An exposed β-strand offers a binder backbone hydrogen bonds but little shelter from water, so the binder must both align with it and cover the greasy side chains nearby. That was the problem posed by this site on a bacterial acetyltransferase of the isoleucine patch superfamily.

Target sequence: MRFQRASQTKSELETSLKECRRRPHSNIHKGKLILSPEIFTTAGSQTNVVISRFSILDNTGSIHIGPWCMIGARARIYTHDHCHQGREPLLAIQERHGVVWQDKYFGKDVWIHENAIVLYQASILPDGFVLGAGSVLTKNPGSYEIWAGVPAKKIADRRELSPTEIKTFFEKPAFSLKEYLHLDELNDTRF

Starting minibinder, 63 residues: MYEAIVDLPAGVMVQLPFGNQYFFPEDTELIFESKSLERIEAIAKAFKEANPDVDYSMRIEES

Here is the predicted structure of the unmutated complex.
């Protein structure tokens, strides 16, 4: 008893700070992160699911990620939102009711580009979906669709893009270093 | 269905076996799932080899 009291002042403070830092939020659900990888053997790549640096996976709801998915750098994947109804402070509403949340499912081969935001309302990101960089997805897209913007809208369908055109995509870059260097040969003072 | 279940404490940097490094800011239950036990065992082995100094626990379960 007395020995415990002699160390209690510091120990009691450290315990109180530790308990304060570990205090859970009331009414906040904690989900799981589920990855379903497959071996990608035909291209020799072993990359199956990529979650890039500084992205945020909000696990209030569970997040299911199928094979060959990429979550780009600084992307935000949300599974919850807050009630905004009425004039009551939002933290007071959260204390009584918690948050709205739902699980999120990524199919296969889903690509979320850098800085994109996926709001909780988009609960299903189906096979082959692509979200453009810096976009905000607010609802479920279709399979193999490409969406971009704020709010994101469909801009293309991968199934309408010919696979035989892949080589053409890479053959003629918009910039040629050789052509650029010849601009110095036109070093005209009027240029 | 087989699962490799990894309990990650908040604040760990993890090398994902088929991905890149990712920082987990909160306590996370990370689950790899497959119908193939052989694949799950390979994933678990790869995870352990990639993360020798990370504070986690891991188990394999059939679900």
């Amino acid at each position: 008893m007395r020995f415990q009291r002699a160390s209690q002042t510091k120990s009691e403070l450290e315990t109180s700070l530790k308990e304060c830092r570990r205090r859970p939020h009331s009414n906040i659900h904690k989900g799981k992160l589920i990855l379903s990888p497959e071996i990608f053997t035909t291209a020799g790549s072993q990359t199956n699911v990529v979650i890039s640096r500084f992205s945020i996976l909000d696990n209030t709801g569970s997040i299911h990620i199928g094979p060959w998915c990429m979550i780009g750098a600084r992307a935000r994947i949300y599974t919850h939102d807050h009630c905004h109804q009425g004039r009551e402070p939002l933290l007071a509403i959260q204390e009584r009711h918690g948050v709205v949340w739902q699980d999120k499912y990524f199919g296969k081969d889903v690509w979320i580009h850098e800085n994109a935001i996926v709001l909780y309302q988009a609960s299903i990101l189906p096979d082959g979906f692509v979200l453009g960089a810096g976009s905000v997805l607010t609802k479920n897209p279709g399979s193999y669709e490409i969406w971009a913007g704020v709010p994101a809208k469909k801009i293309a369908d991968r199934r309408e893009l010919s696979p035989t055109e892949i080589k053409t995509f890479f053959e003629k870059p918009a910039f040629s270093l050789k052509e650029y260097l010849h601009l110095d040969e036109l070093n005209d003072t009027r240029f | 269905m087989y699962e490799a279940i990894v309990d990650l404490p908040a604040g760990v940097m993890v090398q994902l076996p088929f991905g890149n490094q990712y920082f987990f800011p909160e306590d996370t239950e990370l689950i790899f799932e497959s119908k193939s036990l052989e694949r799950i065992e390979a994933i678990a082995k790869a995870f352990k080899e990639a993360n020798p100094d990370v504070d986690y626990s891991m188990r394999i379960e059939e679900s």

Every structure and binding outcome here was computed, and nothing was measured.

At the start, the binder's fourth strand paired with the backbone of target L33 and L35, while its third strand and the preceding loop ran along target N48 to I51. Each candidate was made from, and compared with, the best design so far, called the parent.

The first candidate carried E26Q/E33F, and predicted binding was weaker. In the parent, loop residue E26 only grazed target K30, while E33, on the fourth strand, lay against target I34 and paired with target L35. The candidate could not be placed reliably on the target, so no new contacts explain the loss.

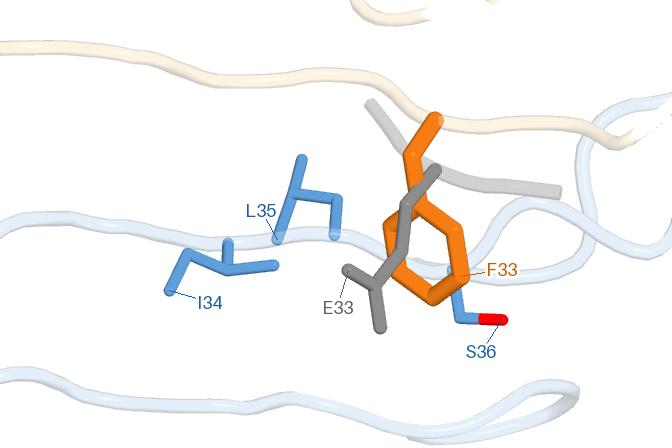
E33F near target I34, L35 and S36, with the old side chain in gray, the new one in orange and target residues in blue. Each close-up shows one of several predicted models, with close polar atoms joined by dashes; only those that persist from model to model count as bonds in the text.

Y22I/I31V left predicted affinity about the same. On the third strand, isoleucine kept tyrosine's contact with target I51 but gave up target L57 and a hydrogen bond to the backbone of target S55. Valine preserved the fourth-strand contacts at position 31, and binder L16 reached target L35, perhaps offsetting the losses.

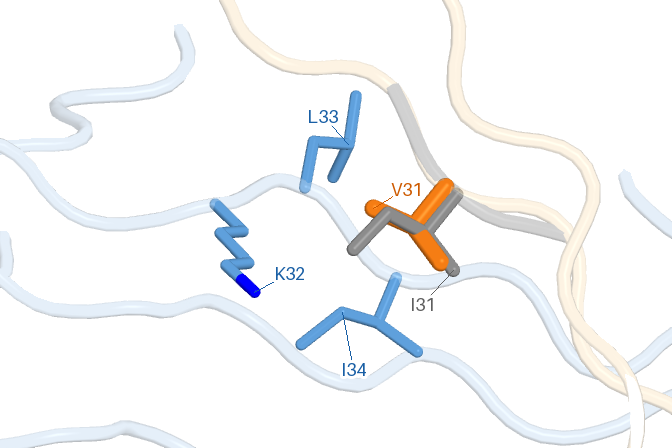
I31V beside target K32, L33 and I34.

Y22W/F32L came out behind in the prediction. It enlarged the ring facing target I51 and L57 and removed the fourth-strand ring covering target L35. Either could have spoiled the fit, but no dependable bound structure emerged to show how.

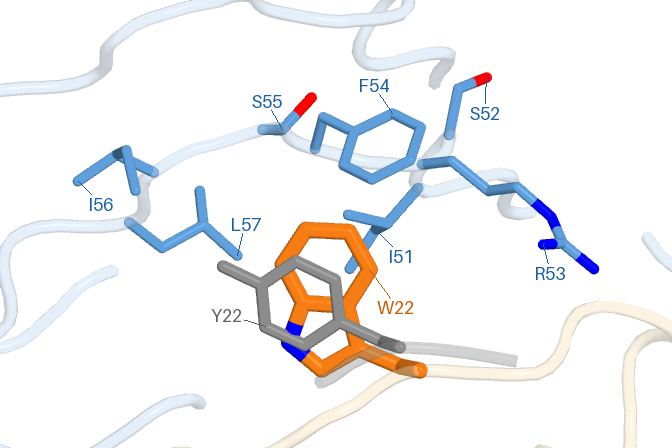
Y22W along the target stretch from I51 to L57.

With E26H/E33D, predicted binding was essentially unchanged. H26 found no lasting partner. The shorter acid at position 33 kept its backbone pairing and traded contact with target I34 for a hydrogen bond to target S36. Binder F18 and N20 lost hydrogen bonds to target N48 and I51, respectively.

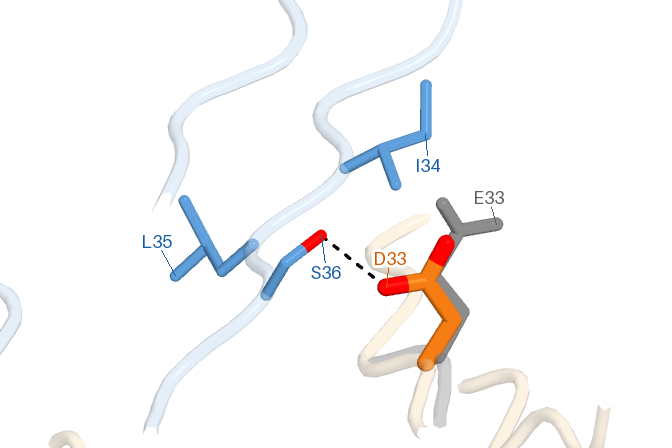
E33D with target I34, L35 and S36.

Predicted affinity decreased with F24L/D27Q. F24, on the third strand, had covered target L33, whereas loop residue D27 merely brushed target K30. Leucine may cover that hydrophobic spot less well, but the modelled complex was too uncertain to tell.

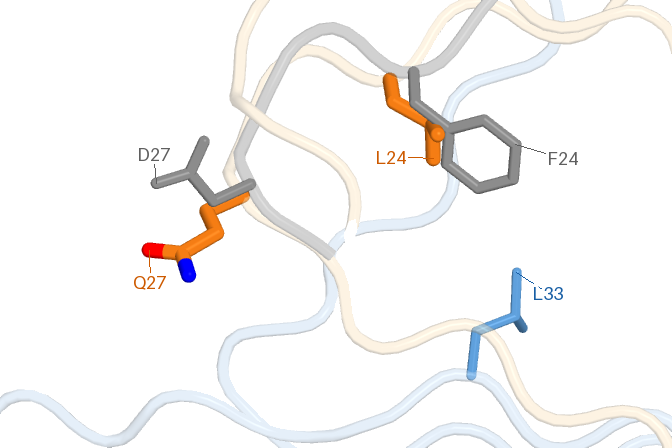
D27Q and F24L, shown with target L33.

Y22F/E33D drew level with the parent in the prediction. Lacking the hydroxyl, F22 lost the hydrogen bond to target S55 but still lay against target I51, S55 and L57. D33 again bonded to target S36, and binder F18 again lost its bond to target N48. The hydroxyl appeared dispensable in this setting.

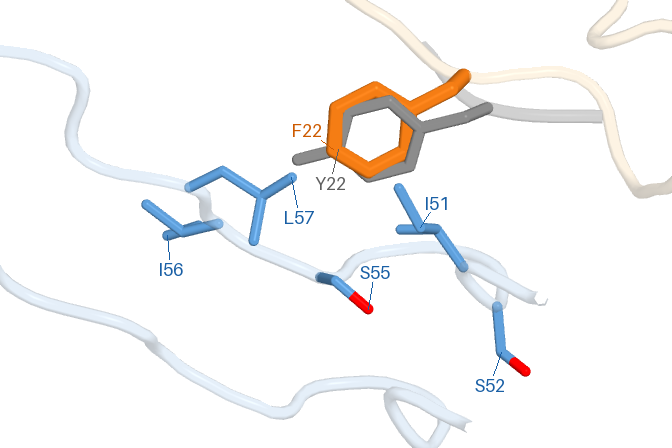
Y22F among target I51, S52, S55, I56 and L57.

N20E/E29K made little difference to predicted affinity, so the starting design remained the parent. On the third strand, the longer E20 hydrogen-bonded to the backbone of target R53 instead of I51. On the fourth, K29 lay against target K32 just as glutamate had, suggesting that this contact depended more on the side chain's carbons than on its charge.

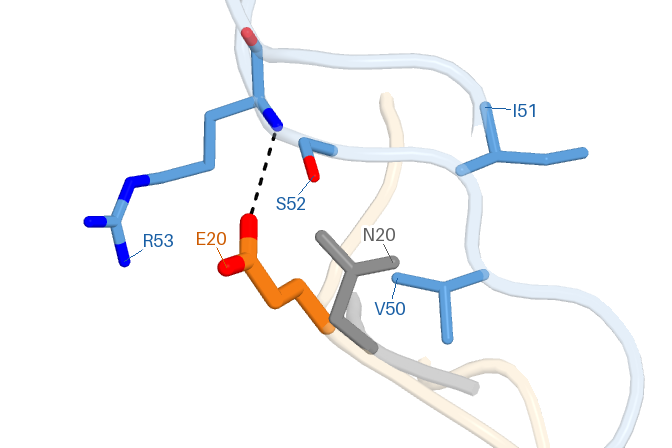
N20E beside target V50, I51, S52 and R53.

For E29L/I31A, predicted binding was much stronger, and this candidate became the parent. Both positions kept their backbone pairing. L29 rested against target K32, while the small A31 let go of that lysine but still touched target I34. Binder E3, on the first strand, now formed a salt bridge with target K32, and binder L16 and N20 gained contacts with target L35 and V50, respectively. Plausibly, leucine suited the lysine's hydrocarbon stem while alanine made room for its charged tip to meet E3, though neither substitution was tested alone.

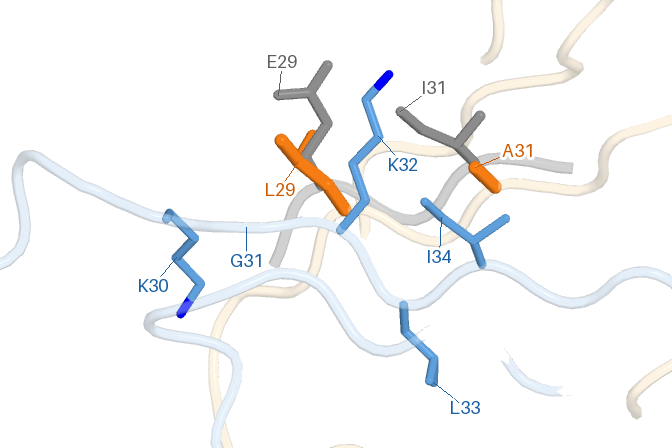
I31A and E29L along target K30 to I34.

I5Y/L29V fell far behind in the prediction. Y5, on the first strand, made fuller contact with target K32, and V29 still touched it, but the salt bridge from binder E3 disappeared. So did the contact of binder L16 with target L35. Tyrosine may have crowded the lysine, or the shorter valine may have supported it poorly.

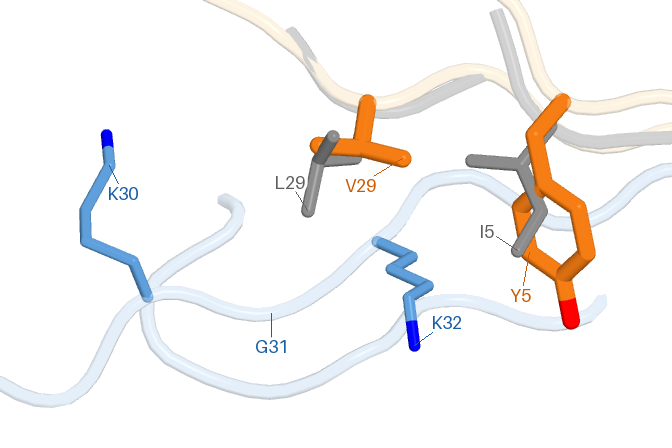
L29V and I5Y around target K30, G31 and K32.

Predicted affinity increased with F18H/F32W, and both were carried forward. In the loop, H18 retained target I39 and the backbone bond to target N48 but released target P37 and V49. The larger W32 spanned target L35 and P37, perhaps taking over coverage of the proline. The gain came despite other losses, including the backbone bond from binder E33 to target L35.

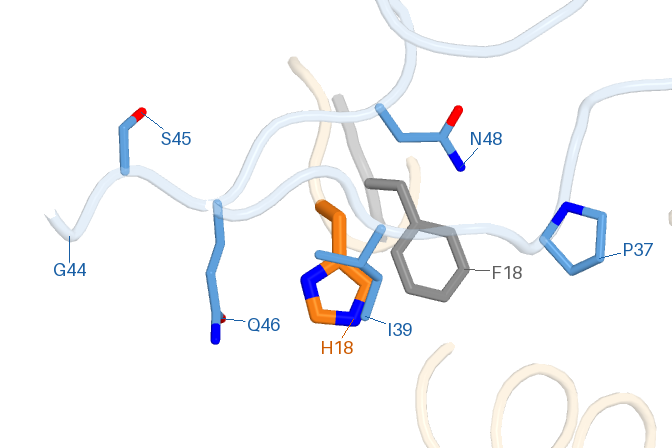
F18H near target P37, I39, Q46 and N48.

L16I/R39M came out ahead in the prediction and became the parent. On the second strand, I16 leaned on target L35, where the parent's leucine had met target I51. In the first helix, methionine kept arginine's contact with target P37, and an uncharged chain may better suit that nonpolar ring. Binder H18 also recovered the backbone bond to target V49.

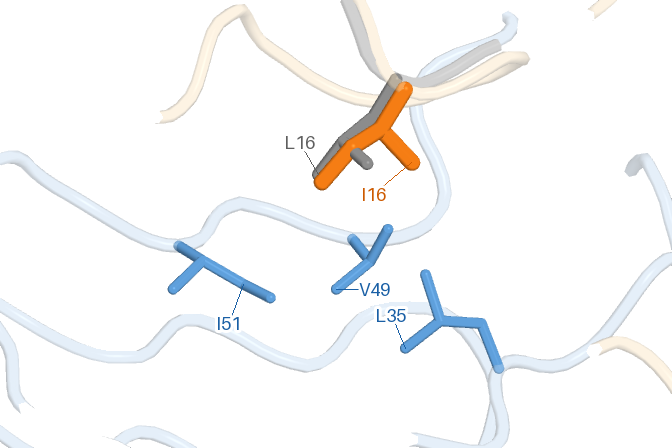
L16I facing target L35, V49 and I51.

With N20D/L30A, predicted binding was much weaker. N20 had touched target V50 and I51 and hydrogen-bonded to the latter's backbone. Aspartate, which lacks the amide's hydrogen-bond donor, hardly engaged them. On the fourth strand, alanine gave up most of leucine's contact with target L33 and L35. Either loss could account for the drop.

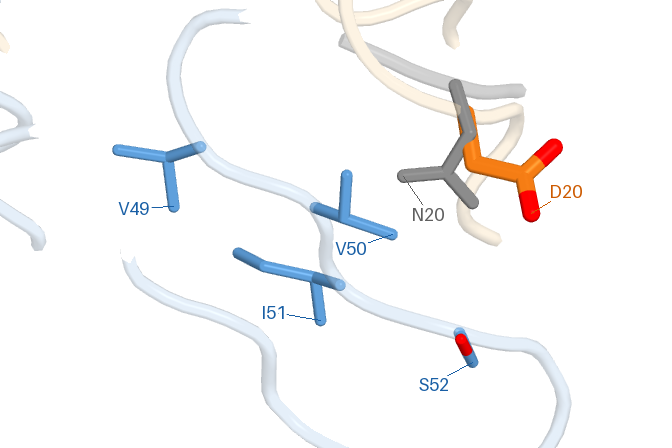
N20D alongside target V49 to S52.

D7P/E33L sharply decreased predicted affinity, and no trustworthy docked arrangement was found. D7 had only skimmed target K30, but proline removes a backbone NH and may have disturbed the binder's first strand. Leucine, like phenylalanine earlier, replaced the acid beside target I34 with a nonpolar group.

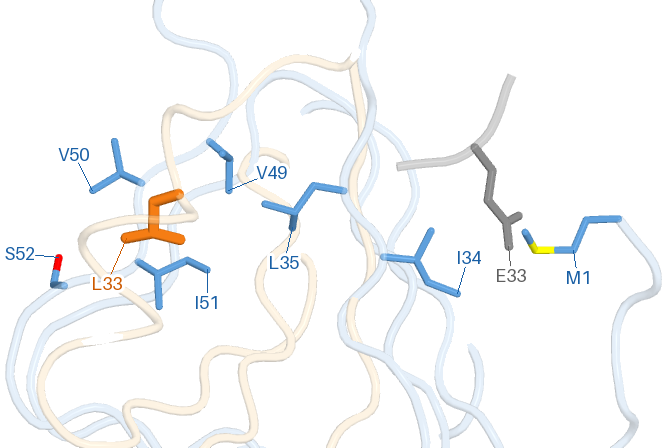
E33L, laid onto the earlier design's pose, with target residues including I34, L35 and V49 to S52.

The D7N/S34Y candidate trailed the parent in the prediction. N7 had no stable contact, while Y34, on the fourth strand, reached target P37 and E38, well beyond serine's faint touch. Meanwhile binder H18 lost its bond to target V49 and binder Y22 left target S52, so accommodating the ring may have shifted the interface.

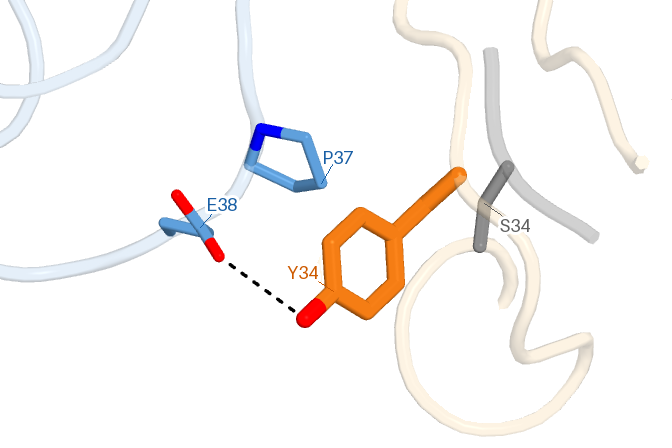
S34Y next to target P37 and E38.

E3R/N20S made predicted binding far weaker. Arginine put a positive charge beside target K32, replacing the salt bridge with likely repulsion. Serine kept the hydrogen bond to target I51 but no longer nestled against that residue. The charge reversal is the more obvious explanation, although the two effects were not separated.

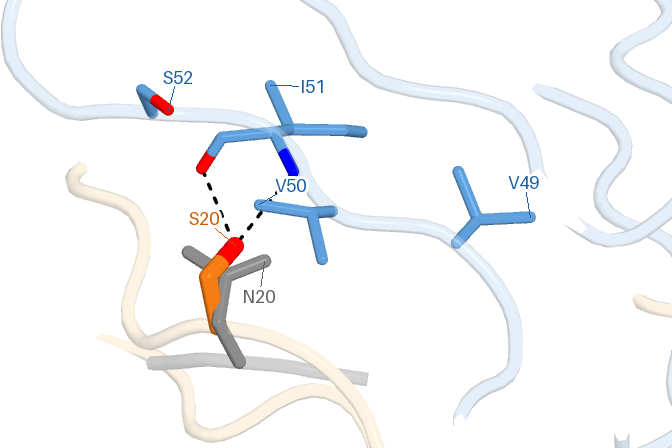
N20S with target V49, V50, I51 and S52.

Predicted affinity dropped steeply with I16V/D27A. One carbon shorter than isoleucine, V16 scarcely reached target L35, and A27 lost an already marginal contact with target K30. Binder H18, N20 and Y22 also shed contacts, as might happen if position 16 helped seat that whole segment.

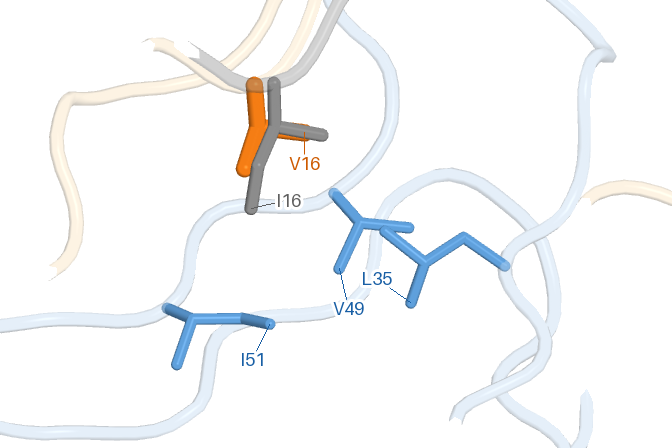
I16V opposite target L35, V49 and I51.

Y22L/T28W came out far behind in the prediction. W28, on the fourth strand, settled against target L33, L57 and N59, where threonine had made little contact. L22 held target I51 but lost target S52 and the bond to target S55. Since isoleucine had been tolerated at position 22 earlier, the contacts do not fully explain so large a drop.

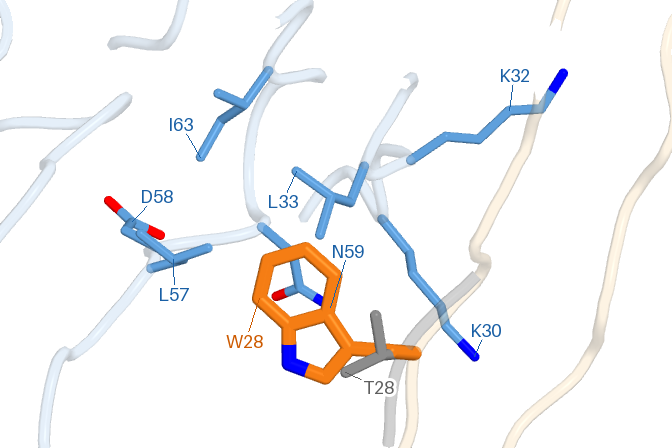
T28W amid target residues including K30, L33, L57 and N59.

With H18D/Y22I, predicted binding was weaker. D18 kept histidine's backbone bonds and added a hydrogen bond to target N48, while I22 retained only target I51. Binder N20 loosened against target I51 and binder W32 left target P37. Y22I had appeared in a neutral pair before, so the cause may be the new charge or the changed surroundings.

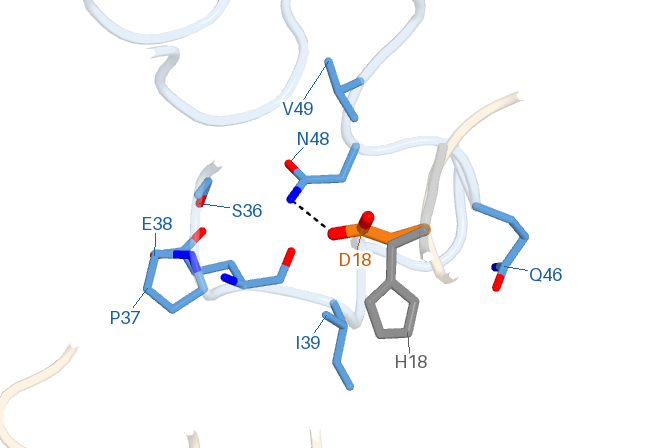
H18D near target S36 to I39, Q46, N48 and V49.

The best design overall carried L16I/F18H/E29L/I31A/F32W/R39M, and its predicted binding was much stronger than that of the start.

Final sequence: MYEAIVDLPAGVMVQIPHGNQYFFPEDTLLAWESKSLEMIEAIAKAFKEANPDVDYSMRIEES

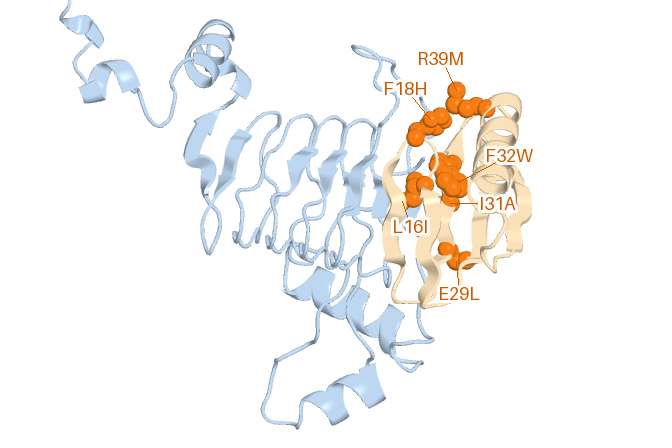
The final complex, with the target in pale blue, the binder in pale orange and side chains that differ from the start as orange spheres.

The predictions favor a binder that pairs backbones in two places: its positions 29 and 31 with target L33 and L35, and its position 18 with target N48 and V49. Around target K32, they favor an acid at binder position 3, leucine at 29 and a small residue at 31. Over target L33, L35 and P37, they favor hydrophobic cover from binder I16, F24, L30, W32 and M39. Binder H18, N20 and Y22 complete the interface from target I39 to S55, although glutamate at 20 and phenylalanine or isoleucine at 22 were tolerated in the starting design.

Because substitutions came in pairs, each preference is an inference. With that caution, the predictions argue against a positive charge at binder position 3, smaller side chains at 16, 24 or 30, a nonpolar residue in place of the acid at 33, and proline in the first strand. They also disfavor large rings at the peripheral positions 5, 28 and 34, which added contacts only in candidates that lost others and had weaker predicted binding.